Designing a minibinder for a DUF6455 protein

We start with a helical minibinder of 94 residues, set against a DUF6455 domain-containing protein from Paracoccaceae, or possibly just one domain of it. Every structure here is a computed model, and every verdict on binding is a prediction drawn from such models, with nothing measured.

Here is the target: MIGYVEAPMAWGLTRGMARVLDVNLTDAVVDGWMSREELAELVDRCQACDRAGDCVPWLGKTARAEALPAFCKNKSALEALRAV

And here is the starting binder: SKKDIVALVIAGILDKADDNREEGKEIVEEFVKAAKKLGLDKIASAAKAQFDAFLNGENAEFDLDDVSEEDGEKVAEVMPKKDPFFQELLKAAS

Here is the predicted structure of the unmutated complex.
């Protein structure tokens, strides 16, 4: 798991938000839609984020969605990956 | 909060299913069984419903307002503790 060992919580939240949008971050990197550095930036935003108290409950009650909540700092980046 | 643990476990089950569908199914089945033994049938049903909705590409809603702190404590005892991912999620939720 890329980023899993170094920042497991931030990675889990980042991946969870992508999952809800039906975005596969590994495929995005492999297919060239996102660099490994851009993926690290997504994870870094989650690690610096103080909104886990809003994020975790939302992820627990949401299996799929077409959009992420406004509080998510990765909303724009992750939603852009849905179009591809 | 301890009821956030319920949301965390469900999110973690879905993350596992996203990575490996068969492993996710085993984890949700084990969780459902353990939760029912503790009288947490509503939480067990919610976890299964979220898992099924994920597999079908559908949204399912689960209202966390009905989850007590005591229920969260019980879920924490039965969550899949062998997986380092779940252990790190639990630490972040407290």
């Amino acid at each position: 798991m890329i980023g899993y060992v170094e920042a497991p919580m931030a990675w889990g939240l980042t991946r969870g938000m992508a999952r809800v949008l039906d975005v596969n971050l590994t495929d995005a990197v492999v297919d060239g839609w996102m660099s490994r550095e851009e993926l690290a930036e997504l994870v870094d935003r989650c690690q610096a984020c103080d909104r886990a108290g809003d994020c975790v409950p939302w992820l627990g009650k949401t299996a799929r969605a077409e959009a992420l909540p406004a509080f998510c700092k990765n909303k724009s980046a992750l939603e852009a990956l849905r179009a591809v | 909060s301890k009821k956030d643990i319920v949301a965390l476990v469900i999110a973690g089950i879905l993350d596992k299913a996203d990575d490996n569908r068969e492993e996710g199914k085993e984890i949700v089945e084990e969780f459902v069984k353990a939760a029912k033994k503790l009288g947490l049938d509503k939480i067990a049903s919610a976890a299964k419903a979220q898992f099924d909705a994920f597999l079908n590409g559908e949204n399912a809603e689960f209202d966390l307002d009905d989850v007590s702190e005591e229920d969260g404590e019980k879920v924490a005892e039965v969550m899949p503790k062998k997986d380092p991912f779940f252990q790190e999620l639990l630490k972040a939720a407290s």

The binder's first helix lies across the target. At one end, its A7 and L8 rest on the target's V56, and its I10 on G60. Further along, its A11, L14, D15, D18 and D19 gather around the target's arginines R15 and R19, with D15 and D19 forming salt bridges. From the third helix, Q50 and F54 reach the target's stretch from G60 to R64, while the fifth helix covers the target's Y4, P8, M9 and G12. All substitutions are made in the binder, and each mutant is compared with the best design so far, which we'll call the working design.

1. Engineered into the starting binder, L14Q is predicted to loosen binding. The leucine lies against the target's R19 and A63, where it can cover the hydrocarbon part of the arginine side chain. Glutamine brings a polar tip to that spot, which may be the trouble, but this mutant has no reliable modelled pose to show us.

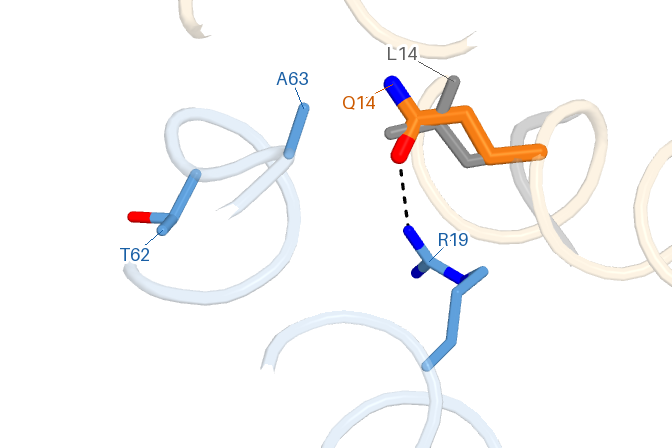
The binder's L14Q beside target residues R19, T62 and A63, with the old side chain in gray, the new one in orange and the target's residues in blue. Only one of the repeated predictions is pictured each time, with dashes for its possible hydrogen bonds; a bond that most other predictions lack is treated as absent in the text.

2. Were the binder to take on D15Q, we would expect about the same binding. The aspartate forms a salt bridge with the target's R19 and hydrogen-bonds to R15 through its own backbone. Glutamine gives those up, leaning on R15 and hydrogen-bonding to the backbone of the target's G16, while the binder's F85 stops resting on the target's Y4. The salt bridge appears replaceable, but with no gain, we keep the starting design.

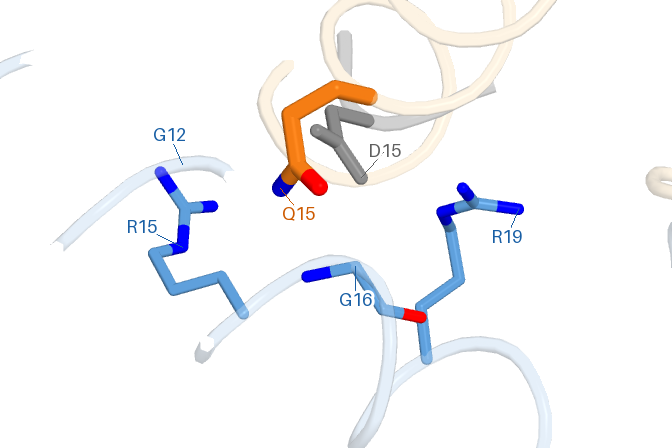
D15Q with the target's G12, R15, G16 and R19.

3. The sequence containing A11S and Q50R binds more loosely in the prediction. A11 touches the target's L59 and makes a backbone hydrogen bond to R19, and Q50 hydrogen-bonds to the backbone of the target's G60 and K61. An arginine might be unwelcome so near that lysine, but the mutant's placement is uncertain, and we can't separate the two substitutions.

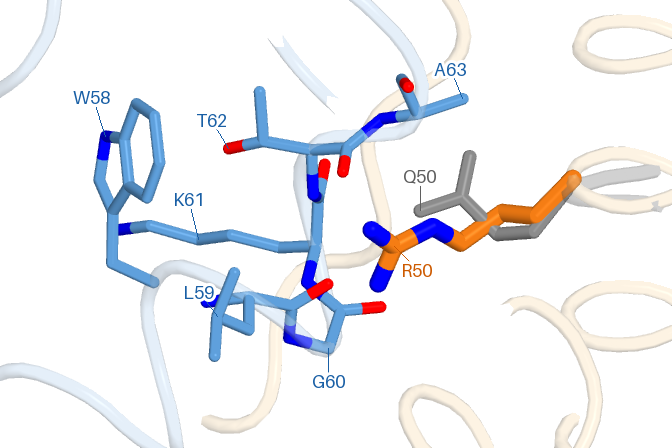
Q50R near the target's L59, G60, K61 and T62, with the mutant overlaid on the earlier design's pose.

4. Introduced together, A7I and L8I weaken predicted binding. Both original residues sit against the target's V56. Isoleucine branches right next to the backbone, so it could crowd a close contact or suit the helix less well. Without a trustworthy pose that remains a guess, and either substitution could be responsible.

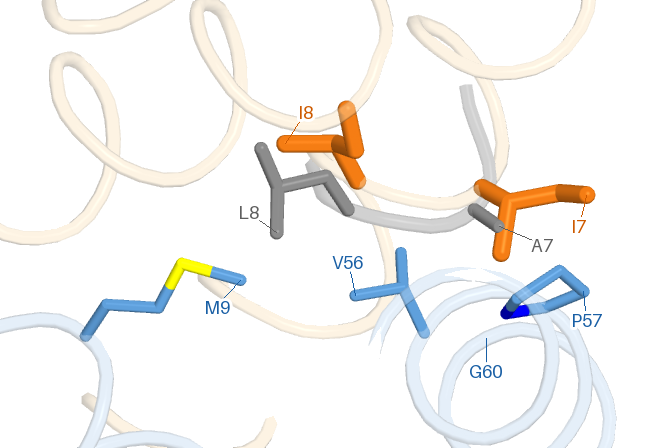
A7I and L8I with the target's M9, V56, P57 and G60.

5. If the binder takes on A7E, the expected result is a loss of binding. This time position 7 changes alone, from a methyl group against the target's V56 to a long, charged side chain. The model can't place the mutant with confidence, but a reasonable inference is that this greasy spot prefers something small and nonpolar.

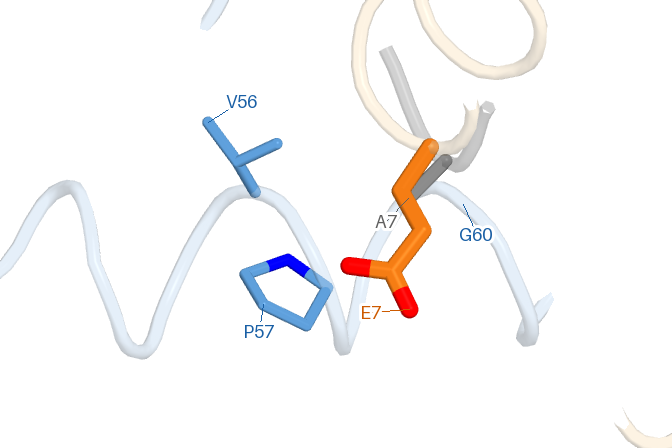
A7E beside the target's V56, P57 and G60.

6. The mutant carrying D4S and D15E is computed to bind more loosely. D4 only grazes the target's V56 and P57, whereas D15 pairs with the target's R19. Glutamate keeps the charge but carries it one carbon further out, which could spoil the geometry. With two substitutions and no dependable pose, the cause stays open.

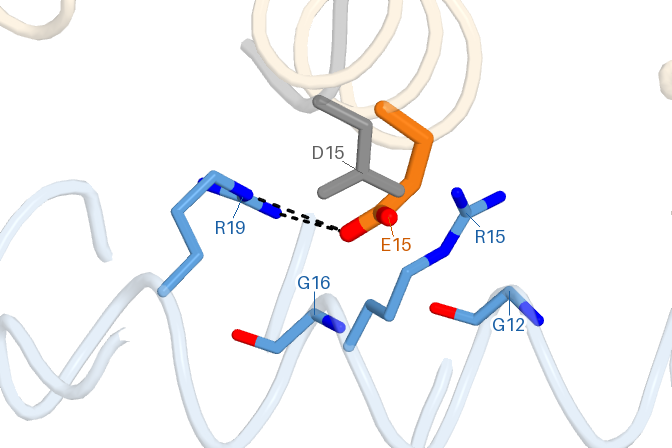
D15E among the target's G12, R15, G16 and R19.

7. Built into the working design, L14Y loosens predicted binding. We again give up the leucine that meets the target's R19 and A63, now for a broad ring with a hydroxyl, and again no convincing pose emerges. Taken with L14Q, this suggests that the site favors a moderately sized aliphatic side chain.

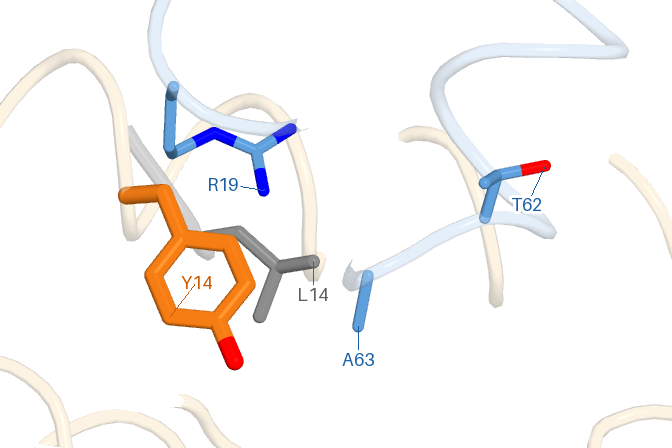
L14Y with the target's R19, T62 and A63.

8. Were the binder to take on D15N, the prediction is a large improvement in binding. Asparagine trades the salt bridge with the target's R19 for a hydrogen bond, keeps the backbone bond to R15 and rests against that arginine. It also hydrogen-bonds to the backbone of the target's G12. An amide can donate a hydrogen bond, which a charged carboxylate cannot, and since the longer glutamine brought no gain, reach probably matters too. Elsewhere, the binder's D83 and P84 settle on the target's Y4 and P84 also meets P8, while F85 stops resting on Y4 and A92 leaves the target's M9. The D15N mutant becomes the working design.

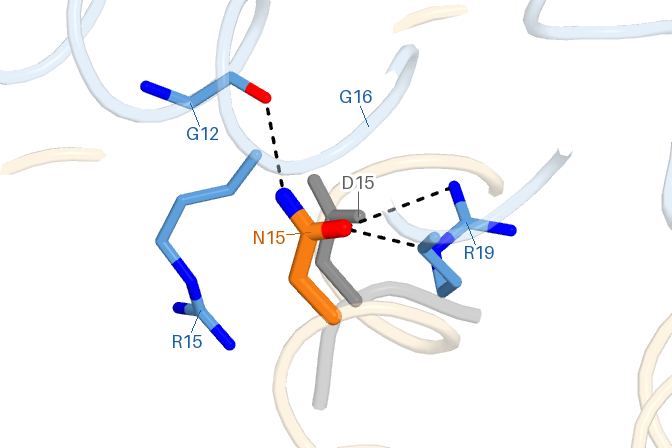
D15N with the target's G12, R15, G16 and R19.

9. The sequence that adds A11N and D18Q is predicted to bind more tightly. In the working design, A11 only brushes the target's R19 and L59. Asparagine there hydrogen-bonds to the backbone of the target's G12, and engages R19 through both side chain and backbone. D18 simply lies against R19, and glutamine keeps that contact while hydrogen-bonding to the target's R15 and V23 backbone and touching N24. The binder's D19 also gains a hydrogen bond to N24 and its F62 meets the target's K61, though its D83 lets go of Y4. Amides seem well suited to this mix of arginines and accessible backbone, but we can't divide the credit. Both substitutions join D15N in the working design.

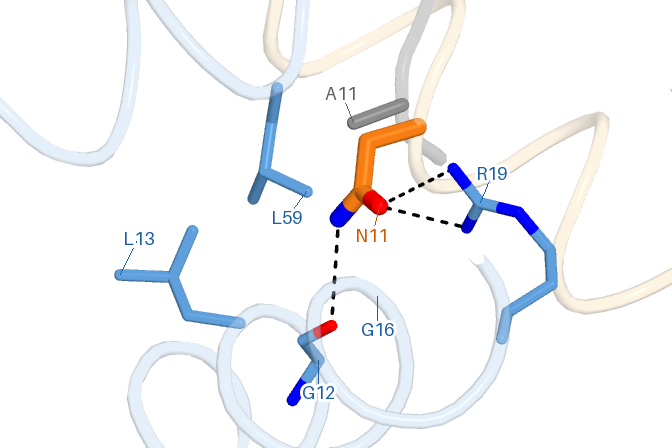
A11N surrounded by the target's G12, L13, G16, R19 and L59.

10. Engineered into this working design, D4N and F54Y roughly preserve predicted binding. Position 4 now rests on the target's V56, and it does so with or without its charge. Tyrosine, like phenylalanine, lies against the target's R19 and R64 and keeps the backbone hydrogen bond to R64. Neither finds a new partner, and neither is carried forward.

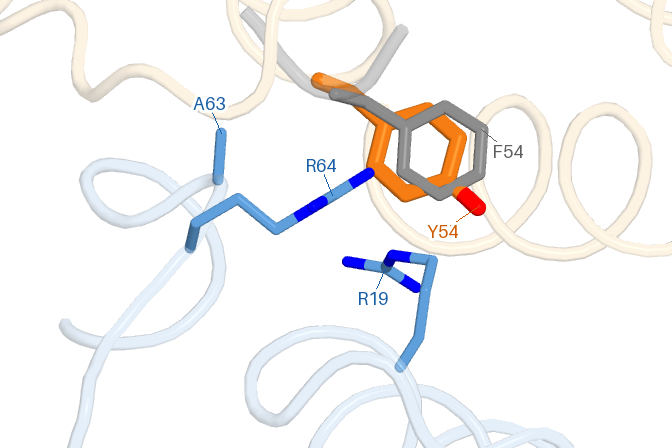
F54Y beside the target's R19, A63 and R64.

11. Give the binder N15A with F54Y, and the computed result is a large loss of binding. Alanine still touches the target's R15, but it has no amide to bond with R19 or the G12 backbone. The neighbors suffer as well, with the binder's N11 losing its backbone bond to R19 and Q18 its bond to R15. The tyrosine keeps its predecessor's contacts and adds the target's A63. Since F54Y was tolerated in the previous mutant, suspicion falls on losing the asparagine.

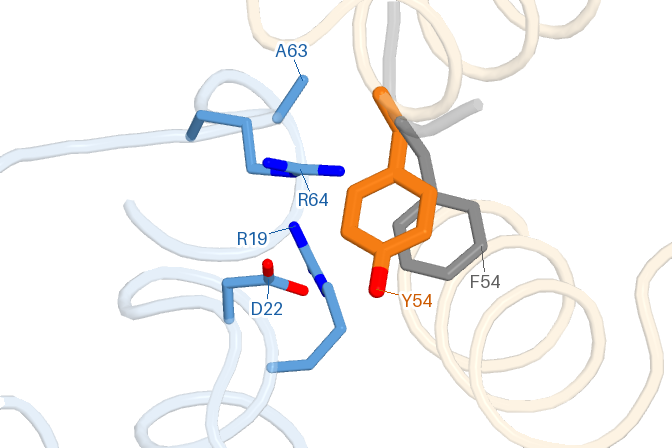
F54Y with the target's R19, D22, A63 and R64.

12. The sequence containing A60F and L89M binds far more loosely in the model. Position 60, in a binder loop, keeps its backbone-to-backbone hydrogen bond with the target's A63, and the new ring adds no contact. At position 89, leucine sits against the target's M9, which the more flexible methionine hardly reaches. The binder's P84 also leaves the target's P8, although A92 returns to M9. These modest shifts don't explain so large a drop, and we can't assign it to either substitution.

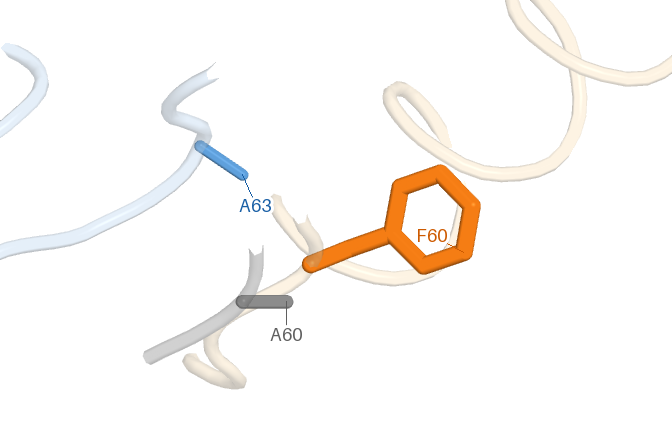
A60F next to the target's A63.

13. Placed in the working design, L14W is predicted to loosen binding sharply. The leucine now rests on the target's R19, and tryptophan extends that contact to T62 and A63. But the binder's F54 loses its backbone bond to the target's R64, and its F62 loses both packing and a backbone bond with the target's K61. The big ring probably displaces that target loop, at a cost that gains elsewhere don't repay. So a residue can touch more of the target and still make a poorer design.

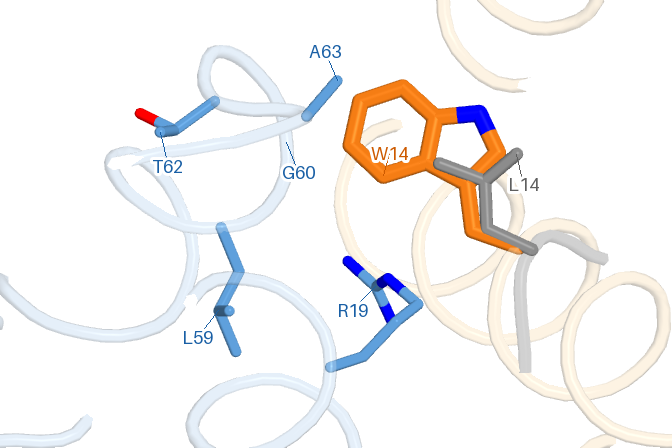
L14W among the target's R19, L59, G60, T62 and A63.

14. Were the binder to take on E61D and E88M, we would expect little change in binding. Either acid at position 61 makes only glancing contact with the target's K61. Methionine at 88 keeps the glutamate's contact with the target's P8 and adds M9, a natural partner for a nonpolar chain. However, the binder's L89 comes off M9 and its P84 off P8, while D83 and F85 pick up the target's Y4. It looks like an even trade, and the working design stands.

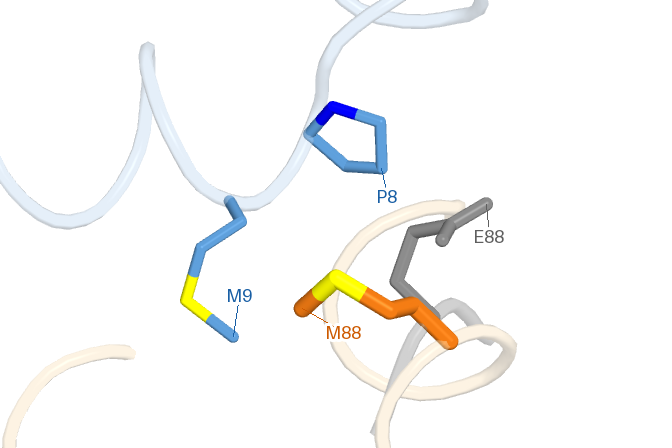
E88M with the target's P8 and M9.

15. The sequence with F54Y alone has essentially unchanged predicted binding. The ring still lies against the target's R19 and R64, the backbone bond to R64 holds, and the hydroxyl adds no evident interaction. This strengthens the case that N15A caused the loss in mutant 11. We keep the phenylalanine.

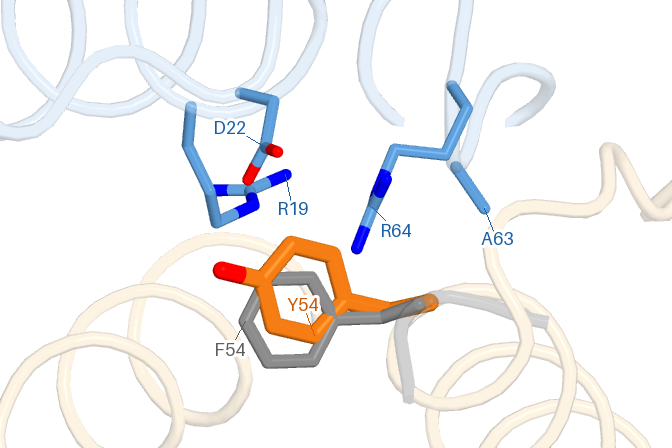
F54Y alongside the target's R19, D22, A63 and R64.

16. Engineered in together, A7D and E61D loosen predicted binding. Aspartate at 7 keeps the alanine's contact with the target's V56 and reaches G60, but neither offers a counter-charge. Position 61 loses its already faint contact with the target's K61. Because E61D was tolerated in mutant 14 and A7E hurt on its own, the acid at 7 is the likelier cause, though it isn't isolated here. Neither substitution is kept.

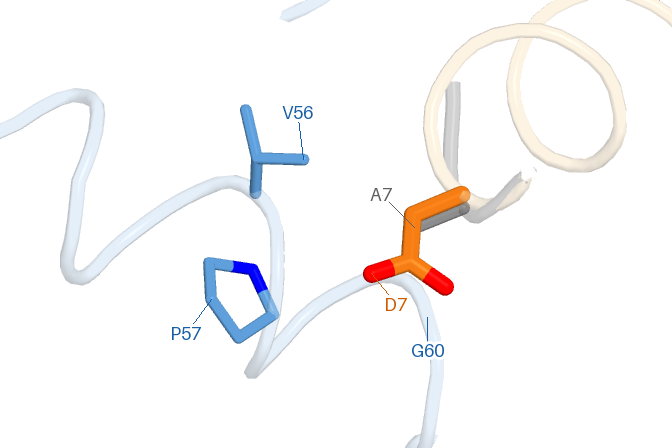
A7D beside the target's V56, P57 and G60.

The best design overall is therefore mutant 9, carrying A11N, D15N and D18Q. It is predicted to bind far better than the starting design, and its interface is modelled with confidence.

Its sequence is: SKKDIVALVINGILNKAQDNREEGKEIVEEFVKAAKKLGLDKIASAAKAQFDAFLNGENAEFDLDDVSEEDGEKVAEVMPKKDPFFQELLKAAS

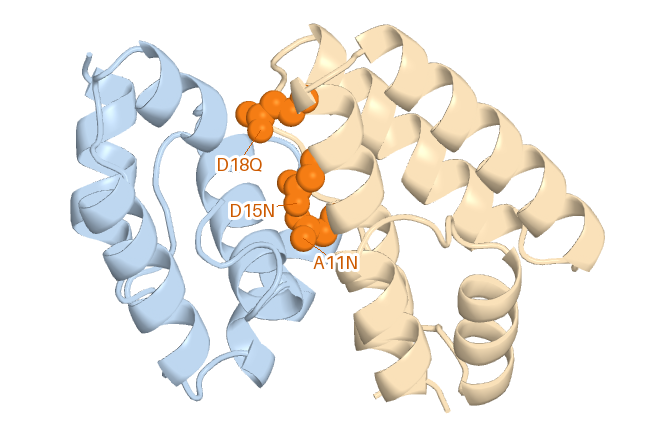
The whole final complex, with the target in pale blue, the binder in pale orange and the side chains that differ from the start as orange spheres.

So what does this target want? Above all, the predictions favor neutral amides on the binder's first helix, facing the target's R15, R19 and nearby backbone. Asparagine at 15 has the clearest support, with N11 and Q18 helping as a pair, while the binder's D19 retains a salt bridge to R15. Around these, they favor a small alanine at 7 and leucine at 8 against the target's V56, leucine at 14, and phenylalanine or tyrosine at 54 against the target's R19 and R64. The binder's Q50, A60 and F62 hold the backbone of the target's G60 to A63, and its P84, F85, E88 and L89 cover the target's P8, M9 and G12.

The predictions argue against acids at 7, polar or bulky aromatic replacements at 14, giving up the asparagine at 15, and the pairing of A60F with L89M. And although this surface displays arginines, a well-placed amide can be a better predicted partner for them than an opposite charge.